# Shaping a minibinder against a ChrR-like cupin

Our target is a ChrR-like cupin domain-containing protein from an unclassified Candidatus Rokubacteria organism, and what we have may be just one domain of it.

Here is the target sequence: MIVKETARSTYLDVARIAWEPTRFPGVDVKPLYQDASGRQTSLVRMAPGARLPRHRHVGIEQSYVLEGSLVDEDGACGAGDFVWRRAGSVHEAWSPDGCLVLGVFEQPNEFLDR

And here is our starting design, a 91-residue minibinder: GKTVRFTVRREEDDERHLSARFEVGEDESFTPEDYKIPREASERVAEVVGLPVLGHMFDDYYLLAVLVDSEEELARIKEIYEEAARELARR

Predicted starting complex, target first:
């Protein structure tokens, strides 16, 4: 998990960090960073056909797509591309063929459907 | 308040690696403000273990990943997080 800790930097062996399932089928996360302000950075893995139902981006969310594609009502972001969401915006997201995404969140998302 | 459960698992291939969660009950969710309590607790845990605590918040859980060097550290970590779980449940 943590390979090296110095006064300036923490180095991670990401392969040794476990994938953790979410309550949404086919959506798993792997934590990389968090702080007291609410910021978090994680890898998000979505199986083919997985969905993140309607949610609010409480802060800016930034996504770099490493593999596959991440799709919403407005378009798709494929491997090697980047998309970010304005704070306050609401959408649903899904991945027809699956994806691996590096997600950088100013704040955790708020899921709206219960 | 919320129904809050704190659980810990040791990784099978590395007993020092703990995967831990705060979870809410059926049809409940964490708000962004709810996560201040486990994040502050994680700062205290980071001081105990001498390393940062990794984590990710999702609407139904707060995931933590911690390296622990001894049973004494584990016991102290559990105390800190169990108190945080009780505080979170009272909100």
């Amino acid at each position: 998990m943590i390979v090296k800790e110095t006064a300036r930097s923490t180095y991670l062996d990401v392969a040794r960090i476990a994938w953790e399932p979410t309550r949404f089928p086919g959506v798993d996360v792997k934590p990389l960073y968090q702080d007291a302000s609410g910021r978090q950075t994680s890898l998000v893995r979505m199986a083919p056909g997985a969905r993140l139902p309607r949610h609010r981006h409480v802060g800016i969310e930034q996504s770099y797509v490493l593999e596959g594609s991440l799709v919403d009502e407005d378009g798709a972001c494929g491997a090697g591309d980047f998309v970010w969401r304005r704070a306050g915006s609401v959408h649903e997201a899904w991945s027809p063929d699956g994806c691996l995404v590096l997600g950088v969140f100013e704040q955790p998302n708020e899921f709206l459907d219960r | 308040g919320k129904t809050v459960r704190f659980t810990v698992r040791r990784e099978e291939d590395d007993e020092r690696h703990l995967s831990a969660r705060f979870e809410v009950g059926e049809d409940e969710s964490f708000t962004p403000e709810d996560y201040k309590i486990p994040r502050e607790a994680s700062e205290r845990v980071a001081e105990v273990v001498g390393l940062p605590v990794l984590g990710h918040m999702f609407d139904d859980y707060y995931l933590l990943a911690v390296l622990v060097d001894s049973e004494e550290e584990l016991a102290r970590i559990k105390e800190i997080y169990e108190e945080a779980a009780r505080e979170l449940a009272r909100r």

The site on the target spans several strands and the loops around them. The strands mix nonpolar Val29, Pro31 and Phe105 with polar Gln34, Gln40 and Ser42. The loops offer Met1 and Ile2 at the amino terminus, charged Glu20 and Arg23, and aromatic Phe24 and Phe111.

Every gain, loss or tie I describe, like every structure, is computed rather than measured. We compare each mutant with its parent, meaning the best design so far, and only an improvement replaces that parent. Mutations are always in the binder.

## L51N + M57L

With L51N + M57L, predicted affinity is lower. In the parent, binder loop residue Leu51 rests against target Ile2 and Glu5, whereas asparagine finds no lasting partner. At position 57, leucine keeps methionine's backbone hydrogen bond to target Gln40 and its contact with Pro108. I suspect the lost packing at 51, although the pair doesn't isolate it.

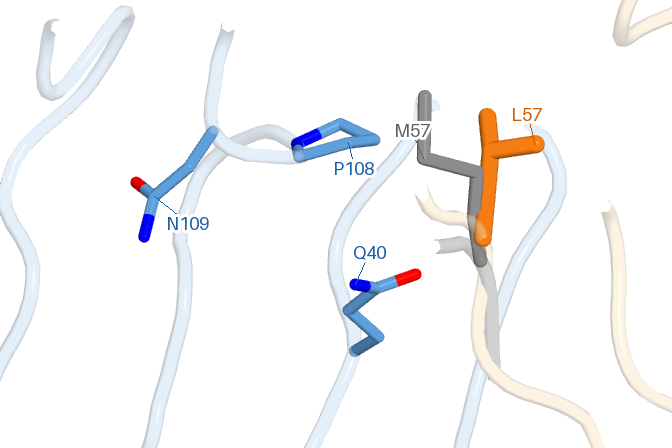
M57L beside target Gln40, Pro108 and Asn109, with the old side chain gray, the new one orange and the target blue. Dashes in these pictures mark polar contacts in a single prediction; a bond that most other predictions lack is treated as absent in the text.

## S42H + H56S

S42H + H56S is far less likely to bind, by the model. Binder Ser42 only grazes target Gln34, but His56, on our third strand, nestles against target Val29, Gln40 and Phe105 and hydrogen-bonds to the target's own Ser42. A small serine probably cannot fill that space. The mutant has no reliable placement, so we can only reason from the parent.

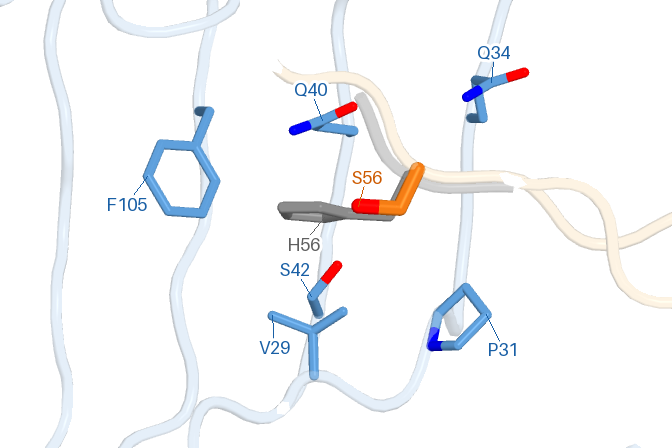
H56S among target Val29, Gln40, Ser42 and Phe105.

## E28D + L54F

E28D + L54F is predicted to impair binding severely. Binder Glu28 scarcely reaches target Arg114, while Leu54 sits in a hydrophobic patch of target Met1, Leu12, Ile17 and Pro31. A rigid ring may fit that patch poorly, but the mutant's position on the target is too uncertain to show us.

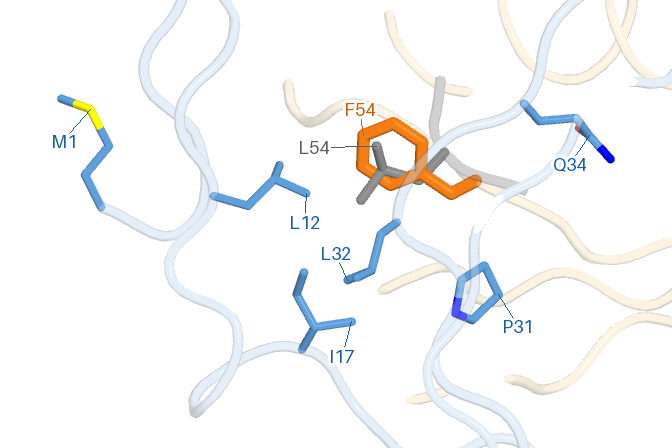
L54F with target Met1, Leu12, Ile17 and Pro31.

## E43K + L63E

For E43K + L63E, predicted affinity is much lower. Binder Glu43 just brushes target Ala36, and Leu63, on our fourth strand, lies against target Glu20 and Pro31. No convincing complex emerges. Plausibly, glutamate at 63 gives up nonpolar packing while putting one acid beside another.

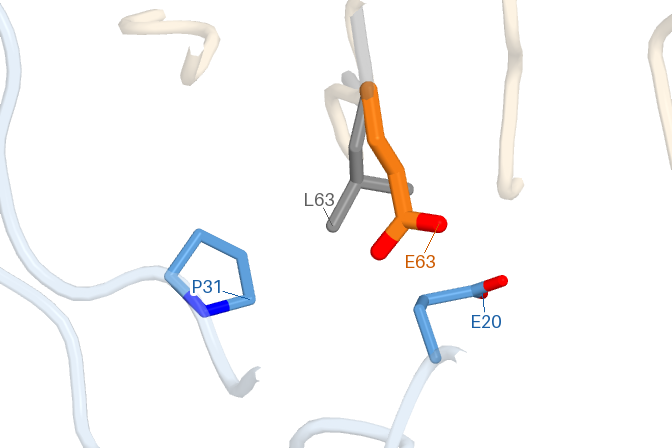
L63E, laid onto the parent's pose, near target Glu20 and Pro31.

## E28Y + L63K

E28Y + L63K is predicted to be very harmful. You might expect lysine at 63 to pair with target Glu20, yet again no dependable arrangement appears. Both charges have now fared badly there, which suggests a preference for a nonpolar side chain. Still, tyrosine at the peripheral position 28 could share the blame.

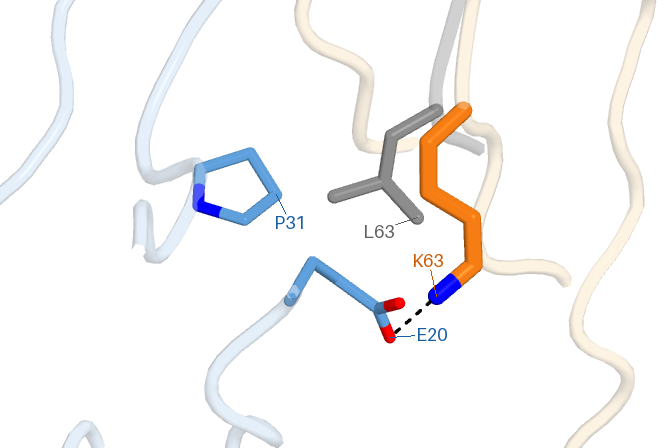
L63K next to target Glu20 and Pro31.

## R21H + L54F

By the model, R21H + L54F is less likely to bind. Binder Arg21 makes a salt bridge with target Glu20 and a hydrogen bond to the backbone of target Pro21, and the shorter histidine loses both. Phenylalanine at 54 keeps target Leu12 but trades Met1, Ile17 and Pro31 for Ile2 and Leu32. Either the lost bonds or the shifted packing could explain the decline.

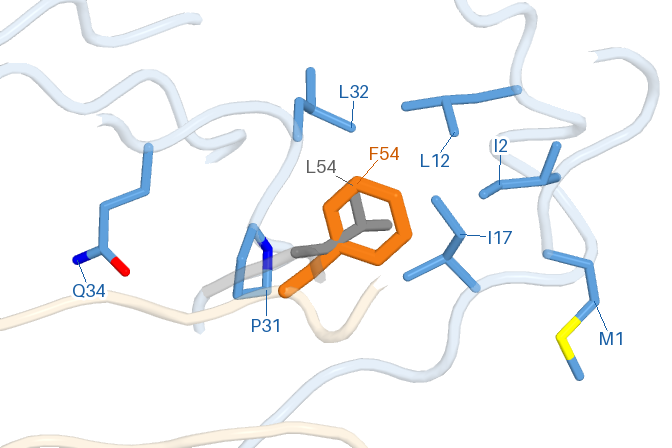
L54F amid target Met1, Ile2, Leu12, Ile17, Pro31 and Leu32.

## L67E

L67E is predicted to improve binding. Binder Leu67, on the fourth strand, leans on target Met1 and Ile2. Glutamate preserves that packing and adds hydrogen bonds to the backbone of both residues. A chain's amino terminus offers hydrogen-bond donors, which should suit a carboxylate. Here we can credit a single mutation, and this mutant becomes the parent.

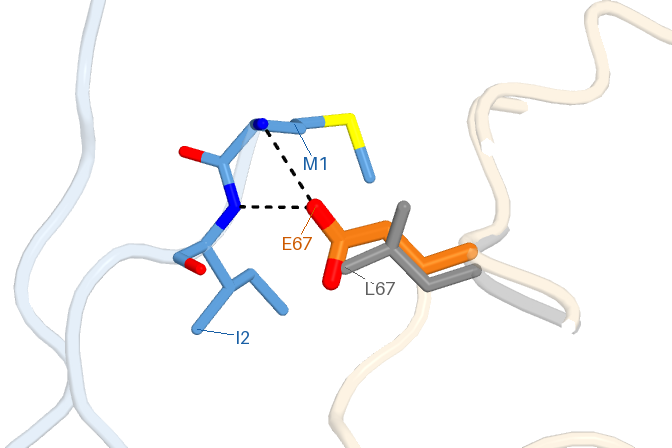
L67E at target Met1 and Ile2.

## H17Q + S29R

H17Q + S29R is predicted to be harmless, with no clear gain. Like histidine, glutamine at 17 touches target Met1 and bonds to the Arg16 backbone, but it gives up packing against target Ile17 and Ala18. Meanwhile, binder Arg29 and Asp59 both gain hydrogen bonds to the backbone of target Phe111. These changes may cancel out, and we keep the parent.

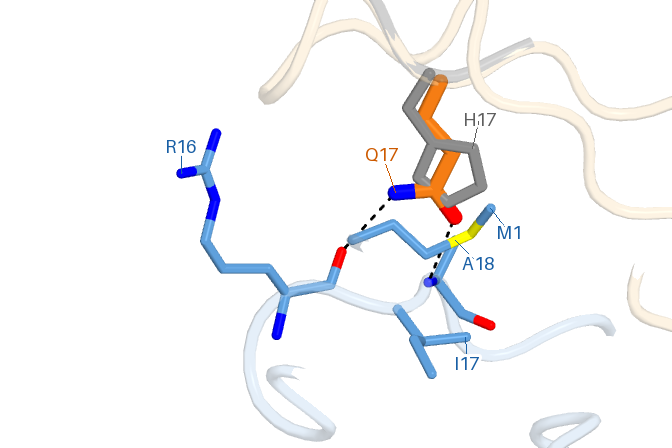
H17Q alongside target Met1, Arg16, Ile17 and Ala18.

## Y35S + D59W

Predicted affinity is far lower for Y35S + D59W. Binder Tyr35, in the first helix, rests on target Pro108, and serine loses that contact. Tryptophan at 59 lies against target Arg23, Phe24 and Phe111, but cannot make aspartate's salt bridge with Arg23. Binder Phe58 also loses touch with target Phe111. Apparently the extra aromatic surface doesn't repay these losses.

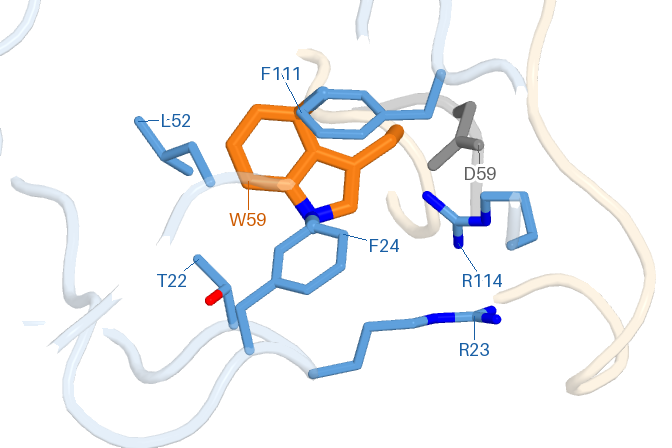
D59W with target Arg23, Phe24 and Phe111.

## E28Q + P52Y

The model makes E28Q + P52Y much less likely to bind. Binder Pro52 sits against target Glu5 and Thr10, just ahead of our third strand, and tyrosine could crowd or reshape that loop. We have no trustworthy complex to check. Notice that the same is true of each mutant so far that changes binder Glu28, so its faint contact doesn't clear it.

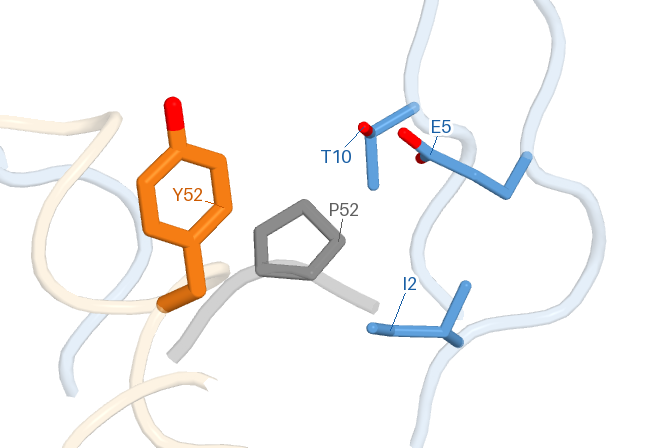
P52Y, laid onto the parent's pose, near target Ile2, Glu5 and Thr10.

## S29R + A65K

With S29R + A65K, predicted affinity is higher. Binder Ala65 contacts only target Met1. Lysine reaches further, adding packing against target Glu20 and Pro31, a hydrogen bond to the Ala18 backbone and a salt bridge with Glu20. Binder Arg29, by contrast, sits near the like charge of target Arg23. The contacts point toward lysine, though neither mutation is tested alone. We carry both forward, along with L67E.

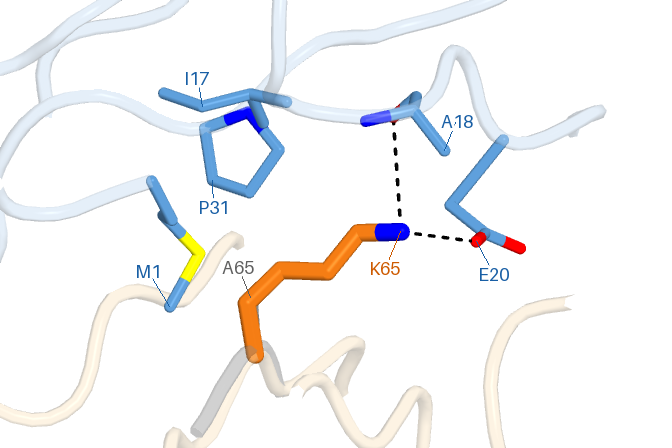
A65K among target Met1, Ala18, Glu20 and Pro31.

## R21V + L54M

R21V + L54M is predicted to be harmful. Valine at 21 loses arginine's bonds to target Glu20 and Pro21. Methionine at 54 stays in the hydrophobic patch, exchanging target Ile17 for Leu32, and binder Glu67 loses its hydrogen bond to target Met1. Positions 21 and 54 have again changed together, so we cannot separate their costs.

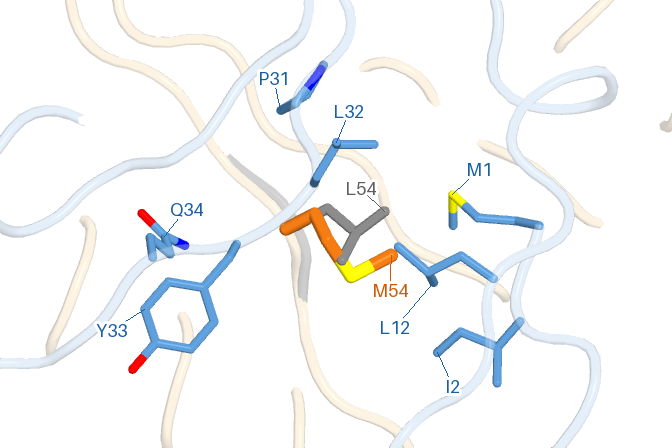
L54M beside target Met1, Leu12, Pro31 and Leu32.

## H56Y + Y62N

H56Y + Y62N has lower predicted affinity. Tyrosine at 56 covers much the same surface as histidine, but without the hydrogen bonds to target Gln40 and Ser42. Asparagine at 62 loses tyrosine's packing and hydrogen bond with target Gln34, and binder Val53 loses its backbone bond to that residue too. My reading is that these polar target residues need bonding partners as well as cover.

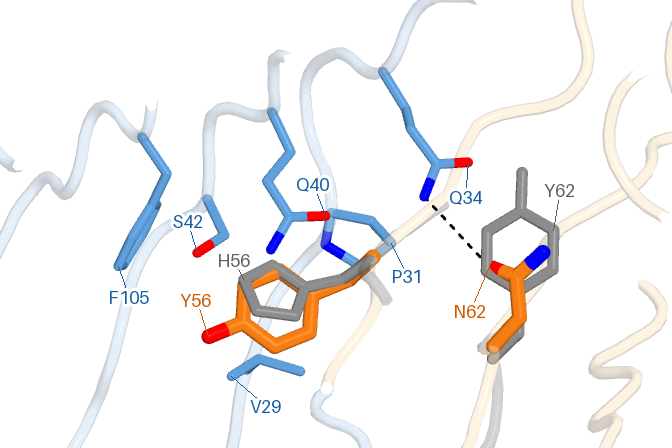
H56Y + Y62N with target Val29, Gln34, Gln40, Ser42 and Phe105.

## Y35F + D59E

Y35F + D59E is predicted to impair binding. Glutamate at 59 retains aspartate's salt bridge with target Arg23 and its contacts with Phe111. Phenylalanine at 35 lacks only a hydroxyl, yet no longer holds steadily against target Pro108. That loss echoes Y35S and may matter, but both mutants also alter position 59.

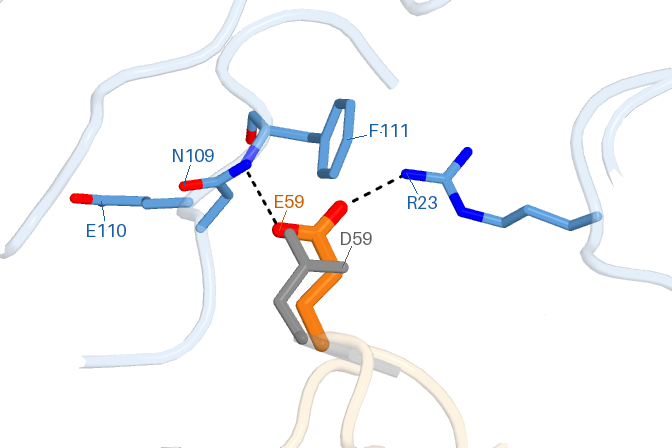
D59E near target Arg23, Asn109, Glu110 and Phe111.

## G55N + E67D

Under G55N + E67D, predicted affinity is sharply lower. Binder Gly55 lies close to the target strands. Asparagine there presses on target Gln34, while the hydrogen bonds from binder Val53 to target Gln34 and from binder His56 to target Gln40 disappear. Perhaps a side chain wedges the surfaces apart. The shorter aspartate at 67 also loses the bond to target Met1 and the packing against Ile2.

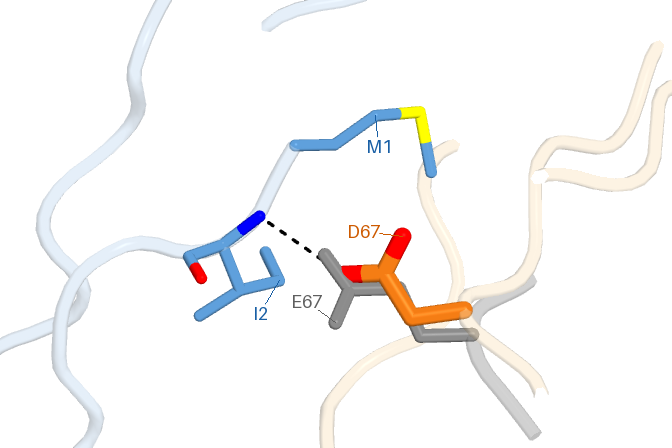
E67D at target Met1 and Ile2.

## H17Q + D60A

H17Q + D60A is predicted to be helpful. Glutamine at 17 still touches target Met1, but swaps histidine's bond to that residue's backbone for bonds to the backbones of target Arg16 and Ala18. Alanine at 60 gives up a salt bridge with target Arg23, while binder Glu26 and Arg29 gain hydrogen bonds to target Arg114. Since H17Q was earlier part of a neutral pair, the benefit may depend on alanine or on the changed parent. We carry both mutations forward.

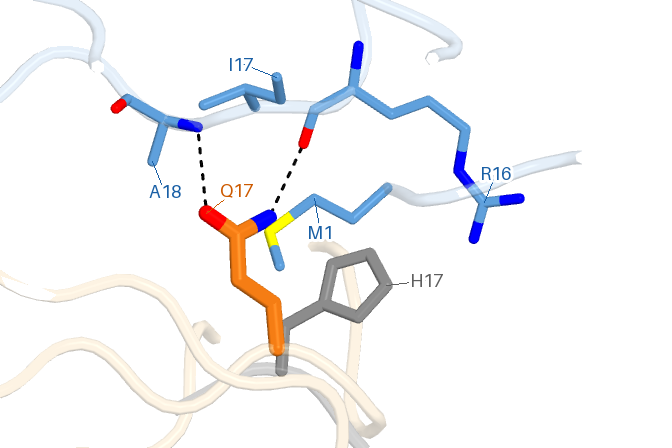
H17Q with target Met1, Arg16, Ile17 and Ala18.

## R39E + F58D

R39E + F58D leaves predicted affinity about the same. Glutamate at 39 loses arginine's packing and hydrogen bond with target Ala36. Binder Phe58 rests against target Thr22, Phe24 and Val29, whereas aspartate instead forms a salt bridge with target Arg23 and touches Phe111. Binder Asp59 also gains a backbone bond to target Asn109. The new polar contacts may offset the losses, and the parent stays.

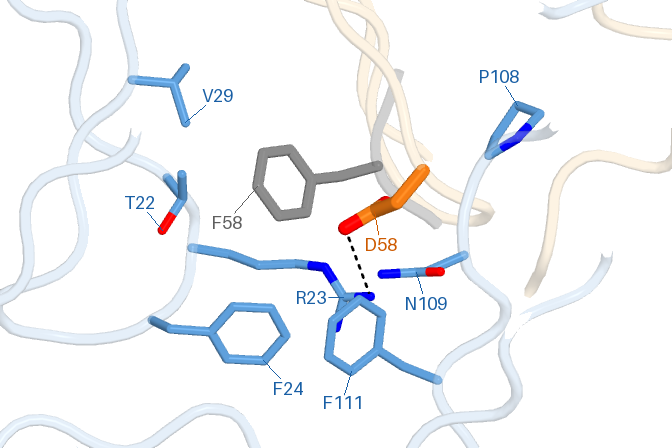
F58D among target Thr22, Arg23, Phe24, Val29 and Phe111.

## H17Q + S29R + D60A + A65K + L67E

Our best design overall carries H17Q + S29R + D60A + A65K + L67E. Its predicted affinity is much higher than the starting design's, and its interface is modelled with confidence.

Here is its sequence: GKTVRFTVRREEDDERQLSARFEVGEDERFTPEDYKIPREASERVAEVVGLPVLGHMFDAYYLLKVEVDSEEELARIKEIYEEAARELARR

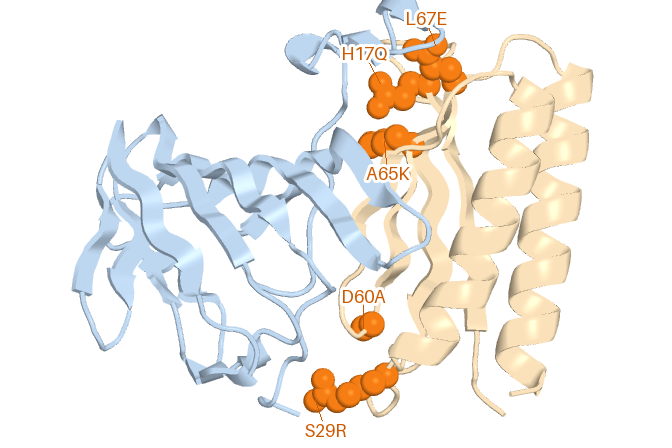
The whole final complex, with the target pale blue, the binder pale orange and the side chains that differ from the start as orange spheres.

So what does this target want? Most mutations came in pairs, so the preferences at individual positions are largely inferences.

At the center, the predictions favor a close-fitting third strand in the binder: leucine at 54 for the hydrophobic patch, glycine at 55 where room seems scarce, and histidine at 56 to both pack and bond with target Ser42. Nearby, they favor nonpolar Leu51, Pro52 and Leu63 in the binder, with tyrosines at 35 and 62 facing target Pro108 and Gln34.

Around that center, they favor polar side chains of suitable reach. Binder Glu67, the best-supported gain, meets the target's amino terminus. Binder Lys65 and Arg21 pair with target Glu20, binder Asp59 pairs with target Arg23, and binder Gln17 bonds to the target backbone. Binder positions 29, 39, 58 and 60 appear more forgiving.

And the predictions advise against a charge at 63, a bulky ring at 52 or 54, a side chain at 55, and replacements that surrender the polar bonds made from 21, 56, 59, 62 or 67.